Scientist: How does a small helical binder cover a surface where oily aromatic rings and a leucine lie among charged arginines and glutamates? That is the problem at this site on a class I SAM-dependent methyltransferase.

The target is: MPRINNQAFYEKAIKRYGCTARGLNWNSKYSQYLRFEMIHDLVGDALSSSKIVDAGCGFGDLYFFLKQRGSLPRCYVGYDLVDEAVFVAHKRTKQRIVKCDILNDVLEDADFYIASGSMNILNRFETFLFIRRCFEASRKGFVFNLLKGEDKEGHFNYFLPHEIEAYVNEFAYDVKIKDDYMEGDFTVLLLKEATE

The starting binder is: GLTRYERALKFLEFLALEADRHGYLKNFFKFVDLYMKIANKGEVSDEDVREIRRLMREFVEAAGLSEEEMYRKFEEYLEAQ

The predicted pose of the binder on its target:
């Protein structure tokens, strides 16, 4: 299955639901913030003392979500493959944003890697490779979300939580999952060590 | 063409996708793990090639497939890239 640009997906959704503020807010922004809430809840108090990499940071929305919550990490780094995203995220956040292909480039050390909405168009091999690479580069863990379901049609990659658990139990110290906040989505925290 | 290193990694990617498609999750994980080991080294050794073949043989035996079919499908996979 060929890769699909996330930007193209969002443009298609805008055409389908219109460009009204209500339409955009209901489908994309609401879902994005729910995912950020789950990430914030799962990492918890460790976030403020951590260096994080926002893997697939887009326009930097996670940074501003955390800032608004008074939960900024000690160090934020954004990674994205798309030149426009790197430019815009840097201008908006004033943080270090690096053009990076998570699957192929060298990944820097961080306490946590975070990926929200970054893996939905990857194939299954690429998804598990992304997970392994981000987890390996993390000192403490990797938190990410995936689309939940069995649907194999269309442009998106779906998983069931038990598939992820089976894979990650081979190498993660602990796994925490939230799957009750939104239909068709779940969030996973992989840990390298026990948390306090 | 592809270097020996690039071909080895592409073969492991293909084998992982085949194992996943047939529902052989244990084999899938072994292909991913070996992929990561080789990619982290940046090179492929003769020992690595032997391990790839051993893991492929384990998978095809479990799934009731043949090595010849795997090599043929791999060539098709490369052509579709």
């Amino acid at each position: 299955m060929p890769r699909i640009n996330n930007q193209a997906f969002y443009e298609k959704a805008i055409k389908r639901y219109g460009c009204t503020a209500r339409g955009l807010n209901w489908n994309s922004k609401y879902s994005q913030y729910l995912r950020f809430e789950m990430i914030h809840d799962l990492v918890g108090d460790a976030l403020s003392s951590s260096k994080i990499v926002d893997a697939g940071c887009g326009f930097g929305d996670l940074y501003f979500f955390l800032k608004q919550r008074g939960s900024l990490p000690r160090c934020y780094v954004g990674y994205d493959l798309v030149d426009e995203a790197v430019f815009v995220a840097h201008k908006r956040t004033k943080q270090r944003i690096v053009k990076c292909d998570i699957l192929n480039d060298v990944l820097e050390d961080a306490d946590f890697y975070i990926a929200s909405g970054s893996m939905n168009i990857l194939n299954r091999f690429e998804t598990f490779l992304f997970i392994r690479r981000c987890f390996e580069a993390s000192r403490k863990g990797f938190v990410f979300n995936l689309l939940k379901g069995e649907d194999k049609e269309g442009h998106f990659n779906y998983f069931l939580p038990h598939e992820i658990e089976a894979y990650v139990n081979e190498f993660a110290y602990d796994v925490k999952i939230k799957d009750d906040y939104m239909e068709g989505d779940f969030t996973v925290l992989l840990l390298k060590e026990a948390t306090e | 063409g592809l270097t020996r290193y690039e071909r080895a990694l592409k073969f492991l990617e293909f084998l992982a996708l085949e194992a996943d498609r047939h529902g052989y999750l244990k084999n899938f994980f072994k292909f991913v793990d070996l992929y990561m080991k080789i990619a982290n080294k940046g090179e492929v050794s003769d020992e690595d090639v032997r391990e790839i073949r051993r893991l492929m043989r384990e998978f095809v035996e479990a799934a009731g497939l043949s090595e010849e079919e795997m090599y043929r499908k791999f060539e098709e996979y490369l052509e579709a890239q």

Colleague: It has to bury the nonpolar groups without stranding the charges. Its first two helices face a mostly helical patch of the target. Every structure and effect we discuss is computed, and none comes from a binding measurement. Each design is compared with the baseline, meaning the best design so far.

Scientist: What happens on changing the binder's tyrosine 24 to lysine?

Colleague: Computed binding stays about level, so the baseline is unchanged. This position lies in a loop, where neither side chain keeps in touch with the target.

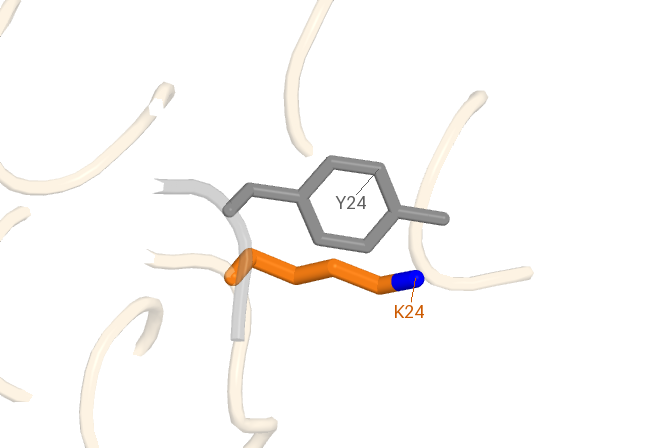
Tyrosine 24 to lysine, with the old side chain gray and the new one orange; target residues, blue in close-ups, are too distant to appear here. These views use one predicted model apiece and draw its polar contacts as dashes; a bond that most other predictions lack is treated as absent in the text.

Scientist: And phenylalanine 28 to tryptophan, in the second helix?

Colleague: That design ranks lower. Either ring rests against the target's Phe128 and Tyr167, but the binder's Val32 loses its contact with target Phe125. The larger ring may prop the helix away from the surface.

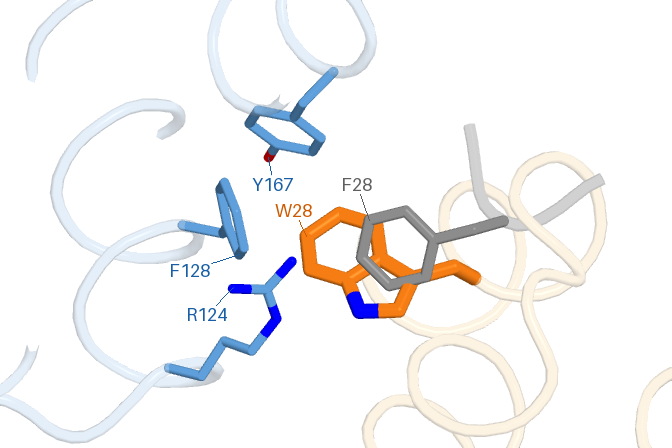
Phenylalanine 28 to tryptophan, beside target Arg124, Phe128 and Tyr167.

Scientist: What about phenylalanine 28 to serine?

Colleague: Predicted affinity rises sharply, and this becomes the baseline. Serine makes no lasting contact itself, but the binder shifts: its Leu25 meets target Glu163, while its Phe29 and Val32 both reach target Phe128. Taken with the tryptophan result, this suggests that bulk at position 28 keeps neighbouring residues from settling onto the target.

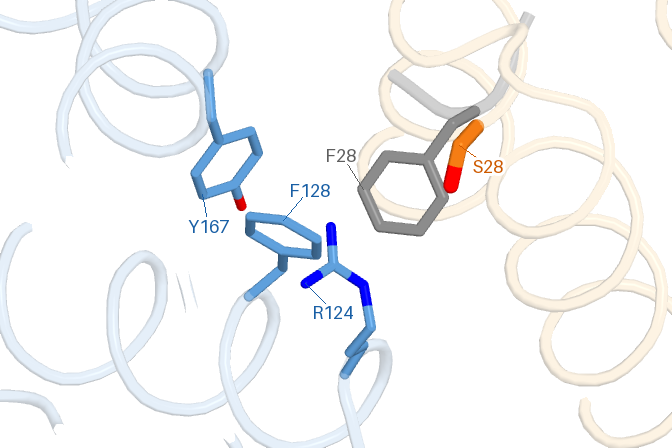
Phenylalanine 28 to serine, beside target Arg124, Phe128 and Tyr167.

Scientist: How does aspartate 33 to threonine fare?

Colleague: It is predicted to be harmless, and is not carried forward. Asp33, on the second helix, forms a salt bridge with target Arg132, which threonine only grazes. That charge pair apparently adds little, perhaps because water competes for both partners.

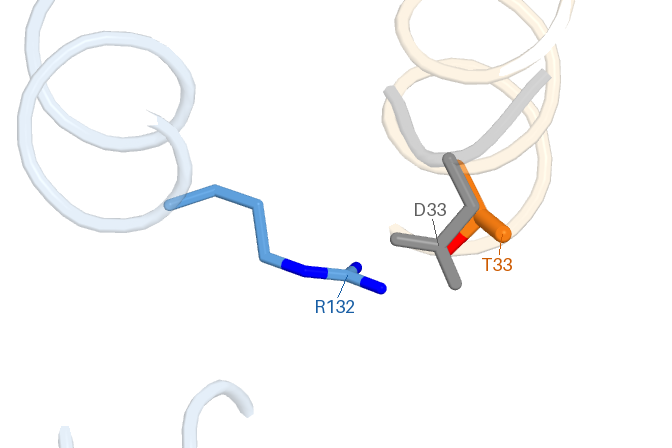
Aspartate 33 to threonine, with target Arg132.

Scientist: In the first helix, what does glutamate 13 to lysine do?

Colleague: Computed binding goes down. Lysine still lies against target Phe125 and even adds a salt bridge to target Glu126, so the contacts don't explain the loss. Glutamate stays.

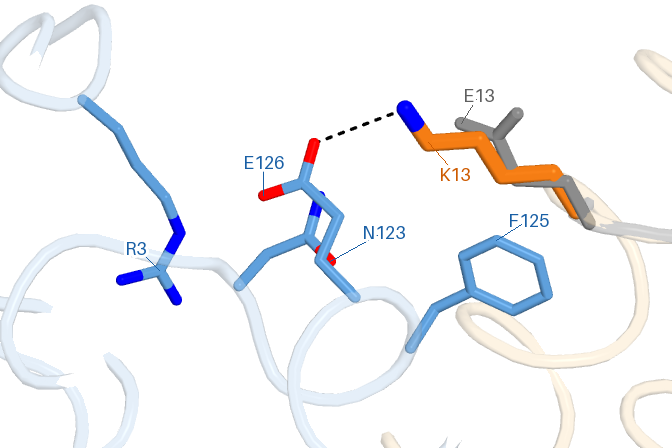
Glutamate 13 to lysine, near target Arg3, Asn123, Phe125 and Glu126.

Scientist: And phenylalanine 29 to valine?

Colleague: Predicted affinity falls. From the second helix, the ring spans target Phe128, Ala166 and Tyr167, whereas valine touches Tyr167 and Glu170. The binder's Val32 also trades target Phe128 for Leu129. New contacts, from binder Asp20 to target Phe128 and binder Lys26 to target Glu170, seem not to make up for the ring's broad cover.

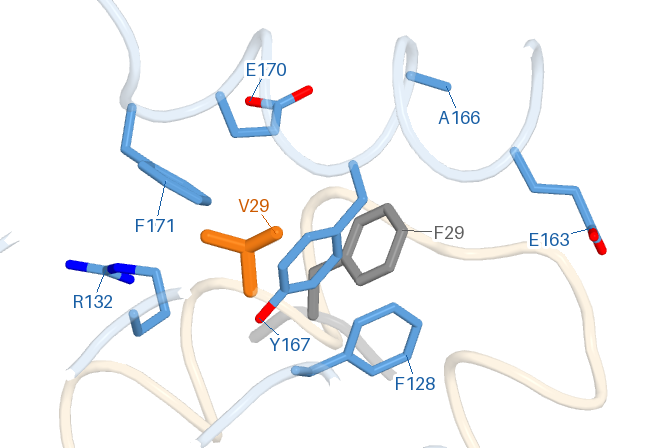
Phenylalanine 29 to valine, with target residues including Phe128, Ala166, Tyr167 and Glu170.

Scientist: What comes of asparagine 40 to lysine?

Colleague: The design ranks about the same, so asparagine remains. Farther along the second helix, it only brushes target Arg133, and lysine finds no stable partner, so there is probably little to lose.

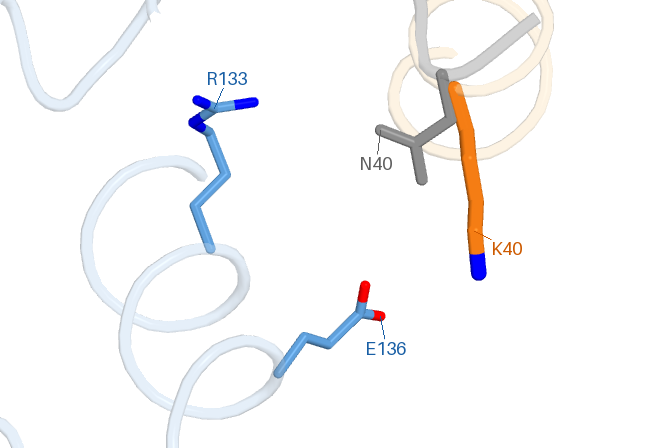
Asparagine 40 to lysine, near target Arg133 and Glu136.

Scientist: How about aspartate 20 to serine?

Colleague: Computed binding goes down steeply. Asp20, on the first helix, lies against target Arg124 and forms a salt bridge with it. Serine offers only a hydrogen bond, and although binder Leu17 gains contact with target Asn123, a neutral hydroxyl looks like a poor replacement for the charge.

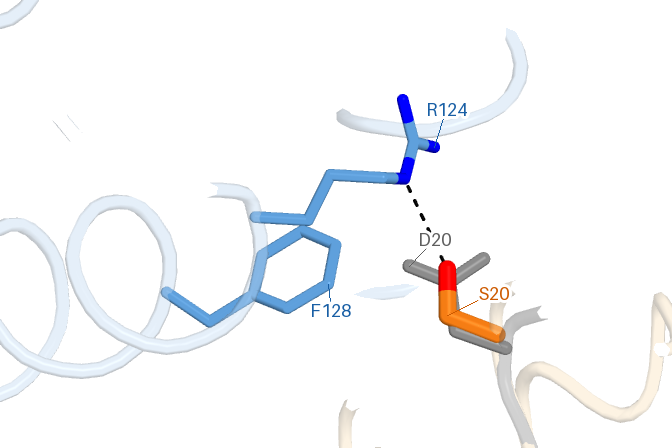
Aspartate 20 to serine, with target Arg124 and Phe128.

Scientist: And tyrosine 35 to methionine?

Colleague: It ranks far lower. Tyr35, on the second helix, covers target Phe125 and Leu129. With methionine the binder cannot be placed reliably, so its contacts are unknown. A flat, rigid ring may suit this nonpolar patch better than a flexible chain.

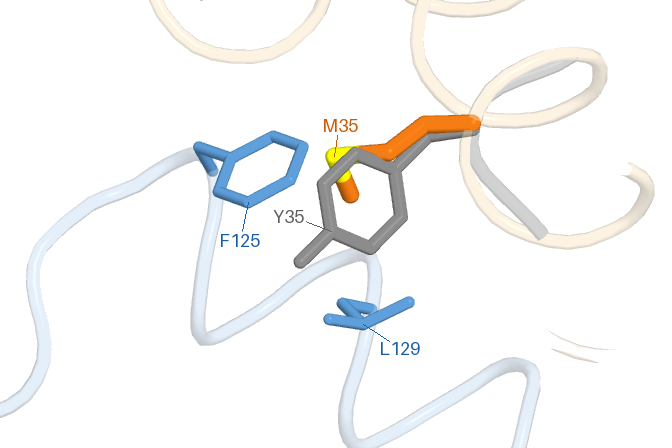
Tyrosine 35 to methionine, with the variant laid onto the earlier design's pose beside target Phe125 and Leu129.

Scientist: What does methionine 36 to phenylalanine give?

Colleague: The substitution is predicted to be helpful, and it joins Ser28 in the baseline. Both side chains reach from the second helix to target Leu129, Arg132, Arg133 and Glu136, and binder Val32 now gains contact with target Tyr167. The ring plausibly fits more fully against the leucine and the hydrocarbon stems of those charged residues.

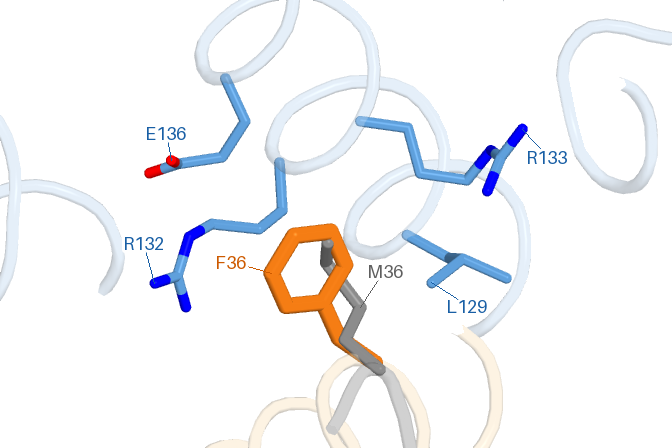
Methionine 36 to phenylalanine, among target Leu129, Arg132, Arg133 and Glu136.

Scientist: What about leucine 25 to asparagine?

Colleague: Predicted affinity falls. Leu25, early in the second helix, leans on target Glu163, and asparagine does not maintain that contact. Leucine probably covers the nonpolar part of the glutamate, a job less suited to a polar amide.

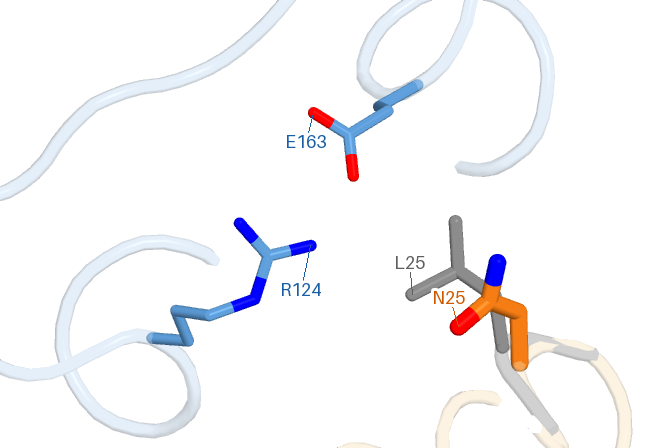
Leucine 25 to asparagine, near target Arg124 and Glu163.

Scientist: How does aspartate 20 to serine behave on this baseline?

Colleague: Again the design ranks far lower. Here Asp20 pairs with both Arg124 and Lys152 of the target. Serine loses both salt bridges and merely skims target Tyr167, while the binder moves and its Leu25 leaves target Glu163. The aspartate seems to help hold the whole binder in position.

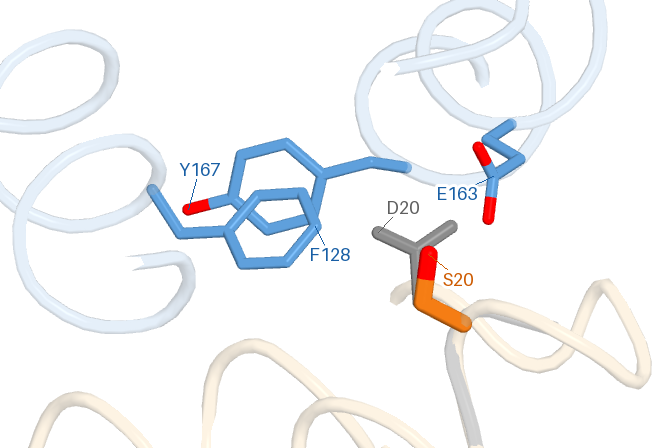
Aspartate 20 to serine, with the old binder laid onto the new pose near target Phe128, Glu163 and Tyr167.

Scientist: In the fourth helix, what of tyrosine 77 to leucine?

Colleague: Computed binding hardly moves, and the baseline stands. Neither residue has a persistent target contact. Binder Glu13 comes close to the like-charged target Glu126, with no evident penalty.

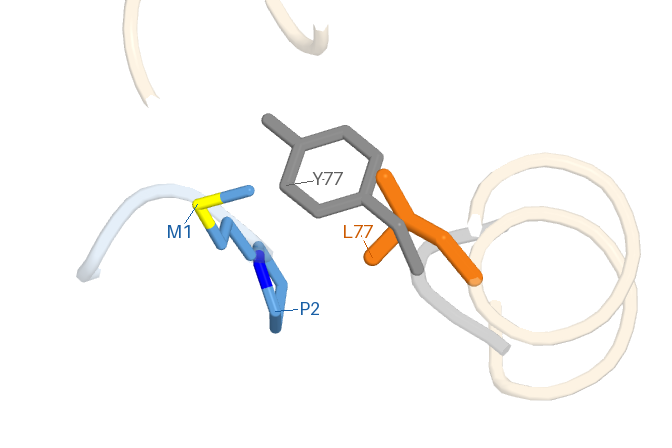
Tyrosine 77 to leucine, with target Met1 and Pro2.

Scientist: And phenylalanine 36 to tyrosine?

Colleague: Predicted affinity is about the same, so phenylalanine is kept. Tyrosine sits against the same target residues, Leu129, Arg132, Arg133 and Glu136. The shared ring appears to be what matters, with the hydroxyl simply tolerated.

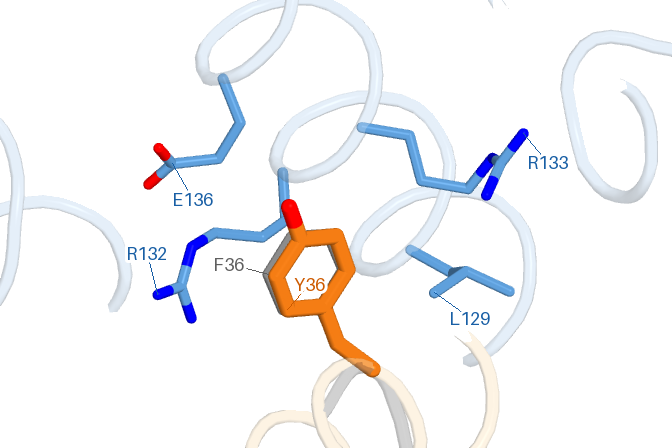
Phenylalanine 36 to tyrosine, among target Leu129, Arg132, Arg133 and Glu136.

Scientist: What happens with tyrosine 77 to glutamate?

Colleague: It ranks about level and is not adopted. Like tyrosine, glutamate forms no regular contact with the target, and binder Glu13 again nears target Glu126. Aromatic, aliphatic and acidic side chains fare alike here, as one might expect outside the interface.

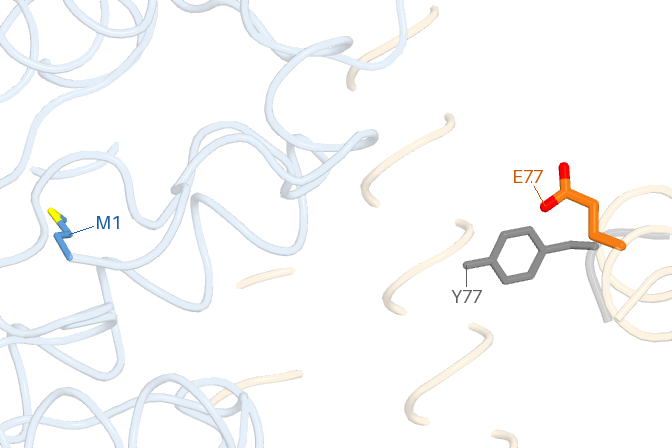
Tyrosine 77 to glutamate, with target Met1.

Scientist: How does leucine 17 to phenylalanine do?

Colleague: Computed binding goes down. This first-helix position keeps its contact with target Phe125 and adds Asn123, while binder Asp33 loses its salt bridge to target Arg132. That bridge seems dispensable in the threonine design, so an awkward fit of the larger ring is a likelier cause.

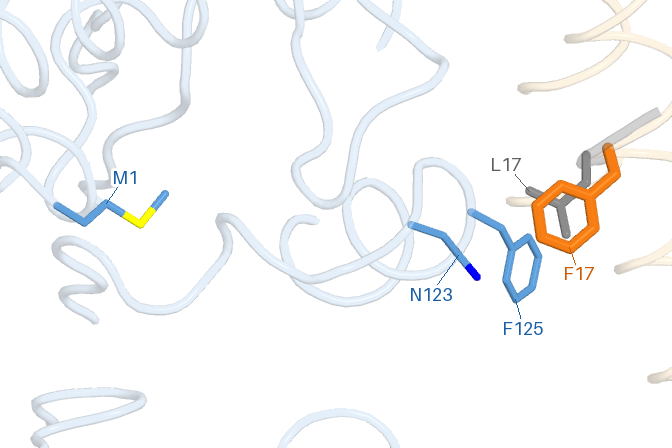
Leucine 17 to phenylalanine, near target Met1, Asn123 and Phe125.

Scientist: And aspartate 20 to glutamate?

Colleague: The substitution is predicted to be harmful. Glutamate preserves the contact and salt bridge with target Arg124 but loses the bridge to target Lys152. The drop is smaller than with serine, which suggests that charge matters most and that aspartate's shorter reach places it to serve both partners.

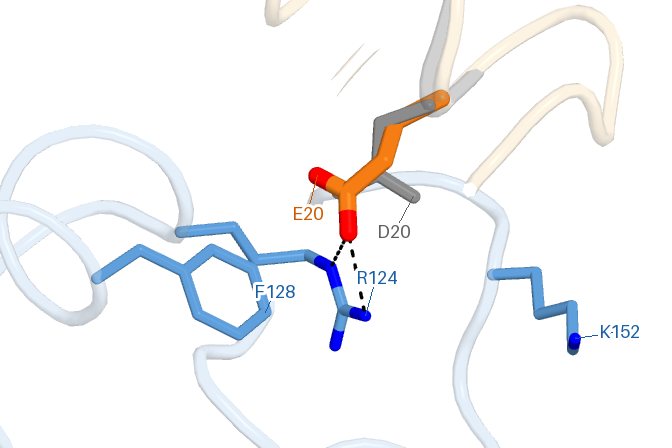
Aspartate 20 to glutamate, with target Arg124, Phe128 and Lys152.

Scientist: What about lysine 10 to tyrosine?

Colleague: Predicted affinity is essentially unchanged, and lysine stays. Neither side chain engages the target consistently from this spot on the first helix. The bridge between binder Asp33 and target Arg132 disappears, with no apparent cost.

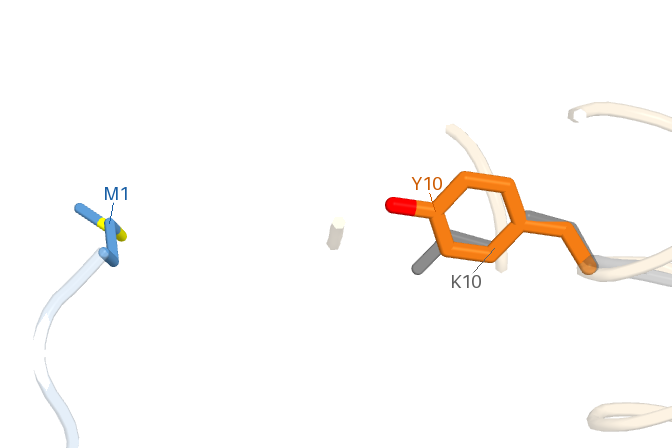
Lysine 10 to tyrosine, with target Met1.

Scientist: Which design comes out best overall?

Colleague: The one combining phenylalanine 28 to serine with methionine 36 to phenylalanine. It ranks far higher than the start, and its interface is predicted with confidence.

Its sequence is: GLTRYERALKFLEFLALEADRHGYLKNSFKFVDLYFKIANKGEVSDEDVREIRRLMREFVEAAGLSEEEMYRKFEEYLEAQ

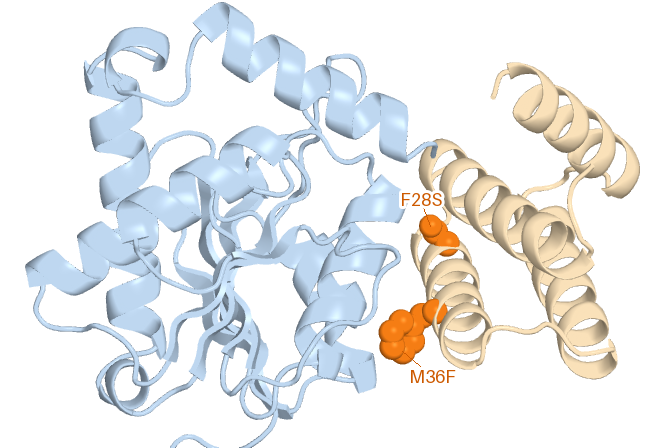
The whole final complex, with the target pale blue, the binder pale orange and the side chains that differ from the start as orange spheres.

Scientist: So what does this target want from a binder?

Colleague: The predictions favor a nonpolar face with a precisely placed negative charge beside it. On the binder's first helix, that charge is the short Asp20, paired with target Arg124 and Lys152. The binder's Glu13, Ala16 and Leu17 gather around target Phe125.

On the second helix, they favor aromatic rings at three positions: Phe29 over target Phe128, Ala166 and Tyr167; Tyr35 over target Phe125 and Leu129; and phenylalanine or tyrosine at 36, against target Leu129 and its charged neighbours. The binder's nonpolar Leu25 extends the interface to target Glu163, and its Val32 lies among the target's aromatic rings, though no substitution tests that valine. Position 28 does best small, apparently letting the others settle.

The predictions argue against a bulky ring at binder position 28 or 17, lysine at 13, a neutral or longer side chain at 20, a polar amide at 25, and giving up the rings at 29 and 35. Positions 10, 24, 33, 40 and 77 tolerate the substitutions tried. An added contact or salt bridge does not by itself raise predicted affinity here, so judge each side chain by how it lets the whole face fit.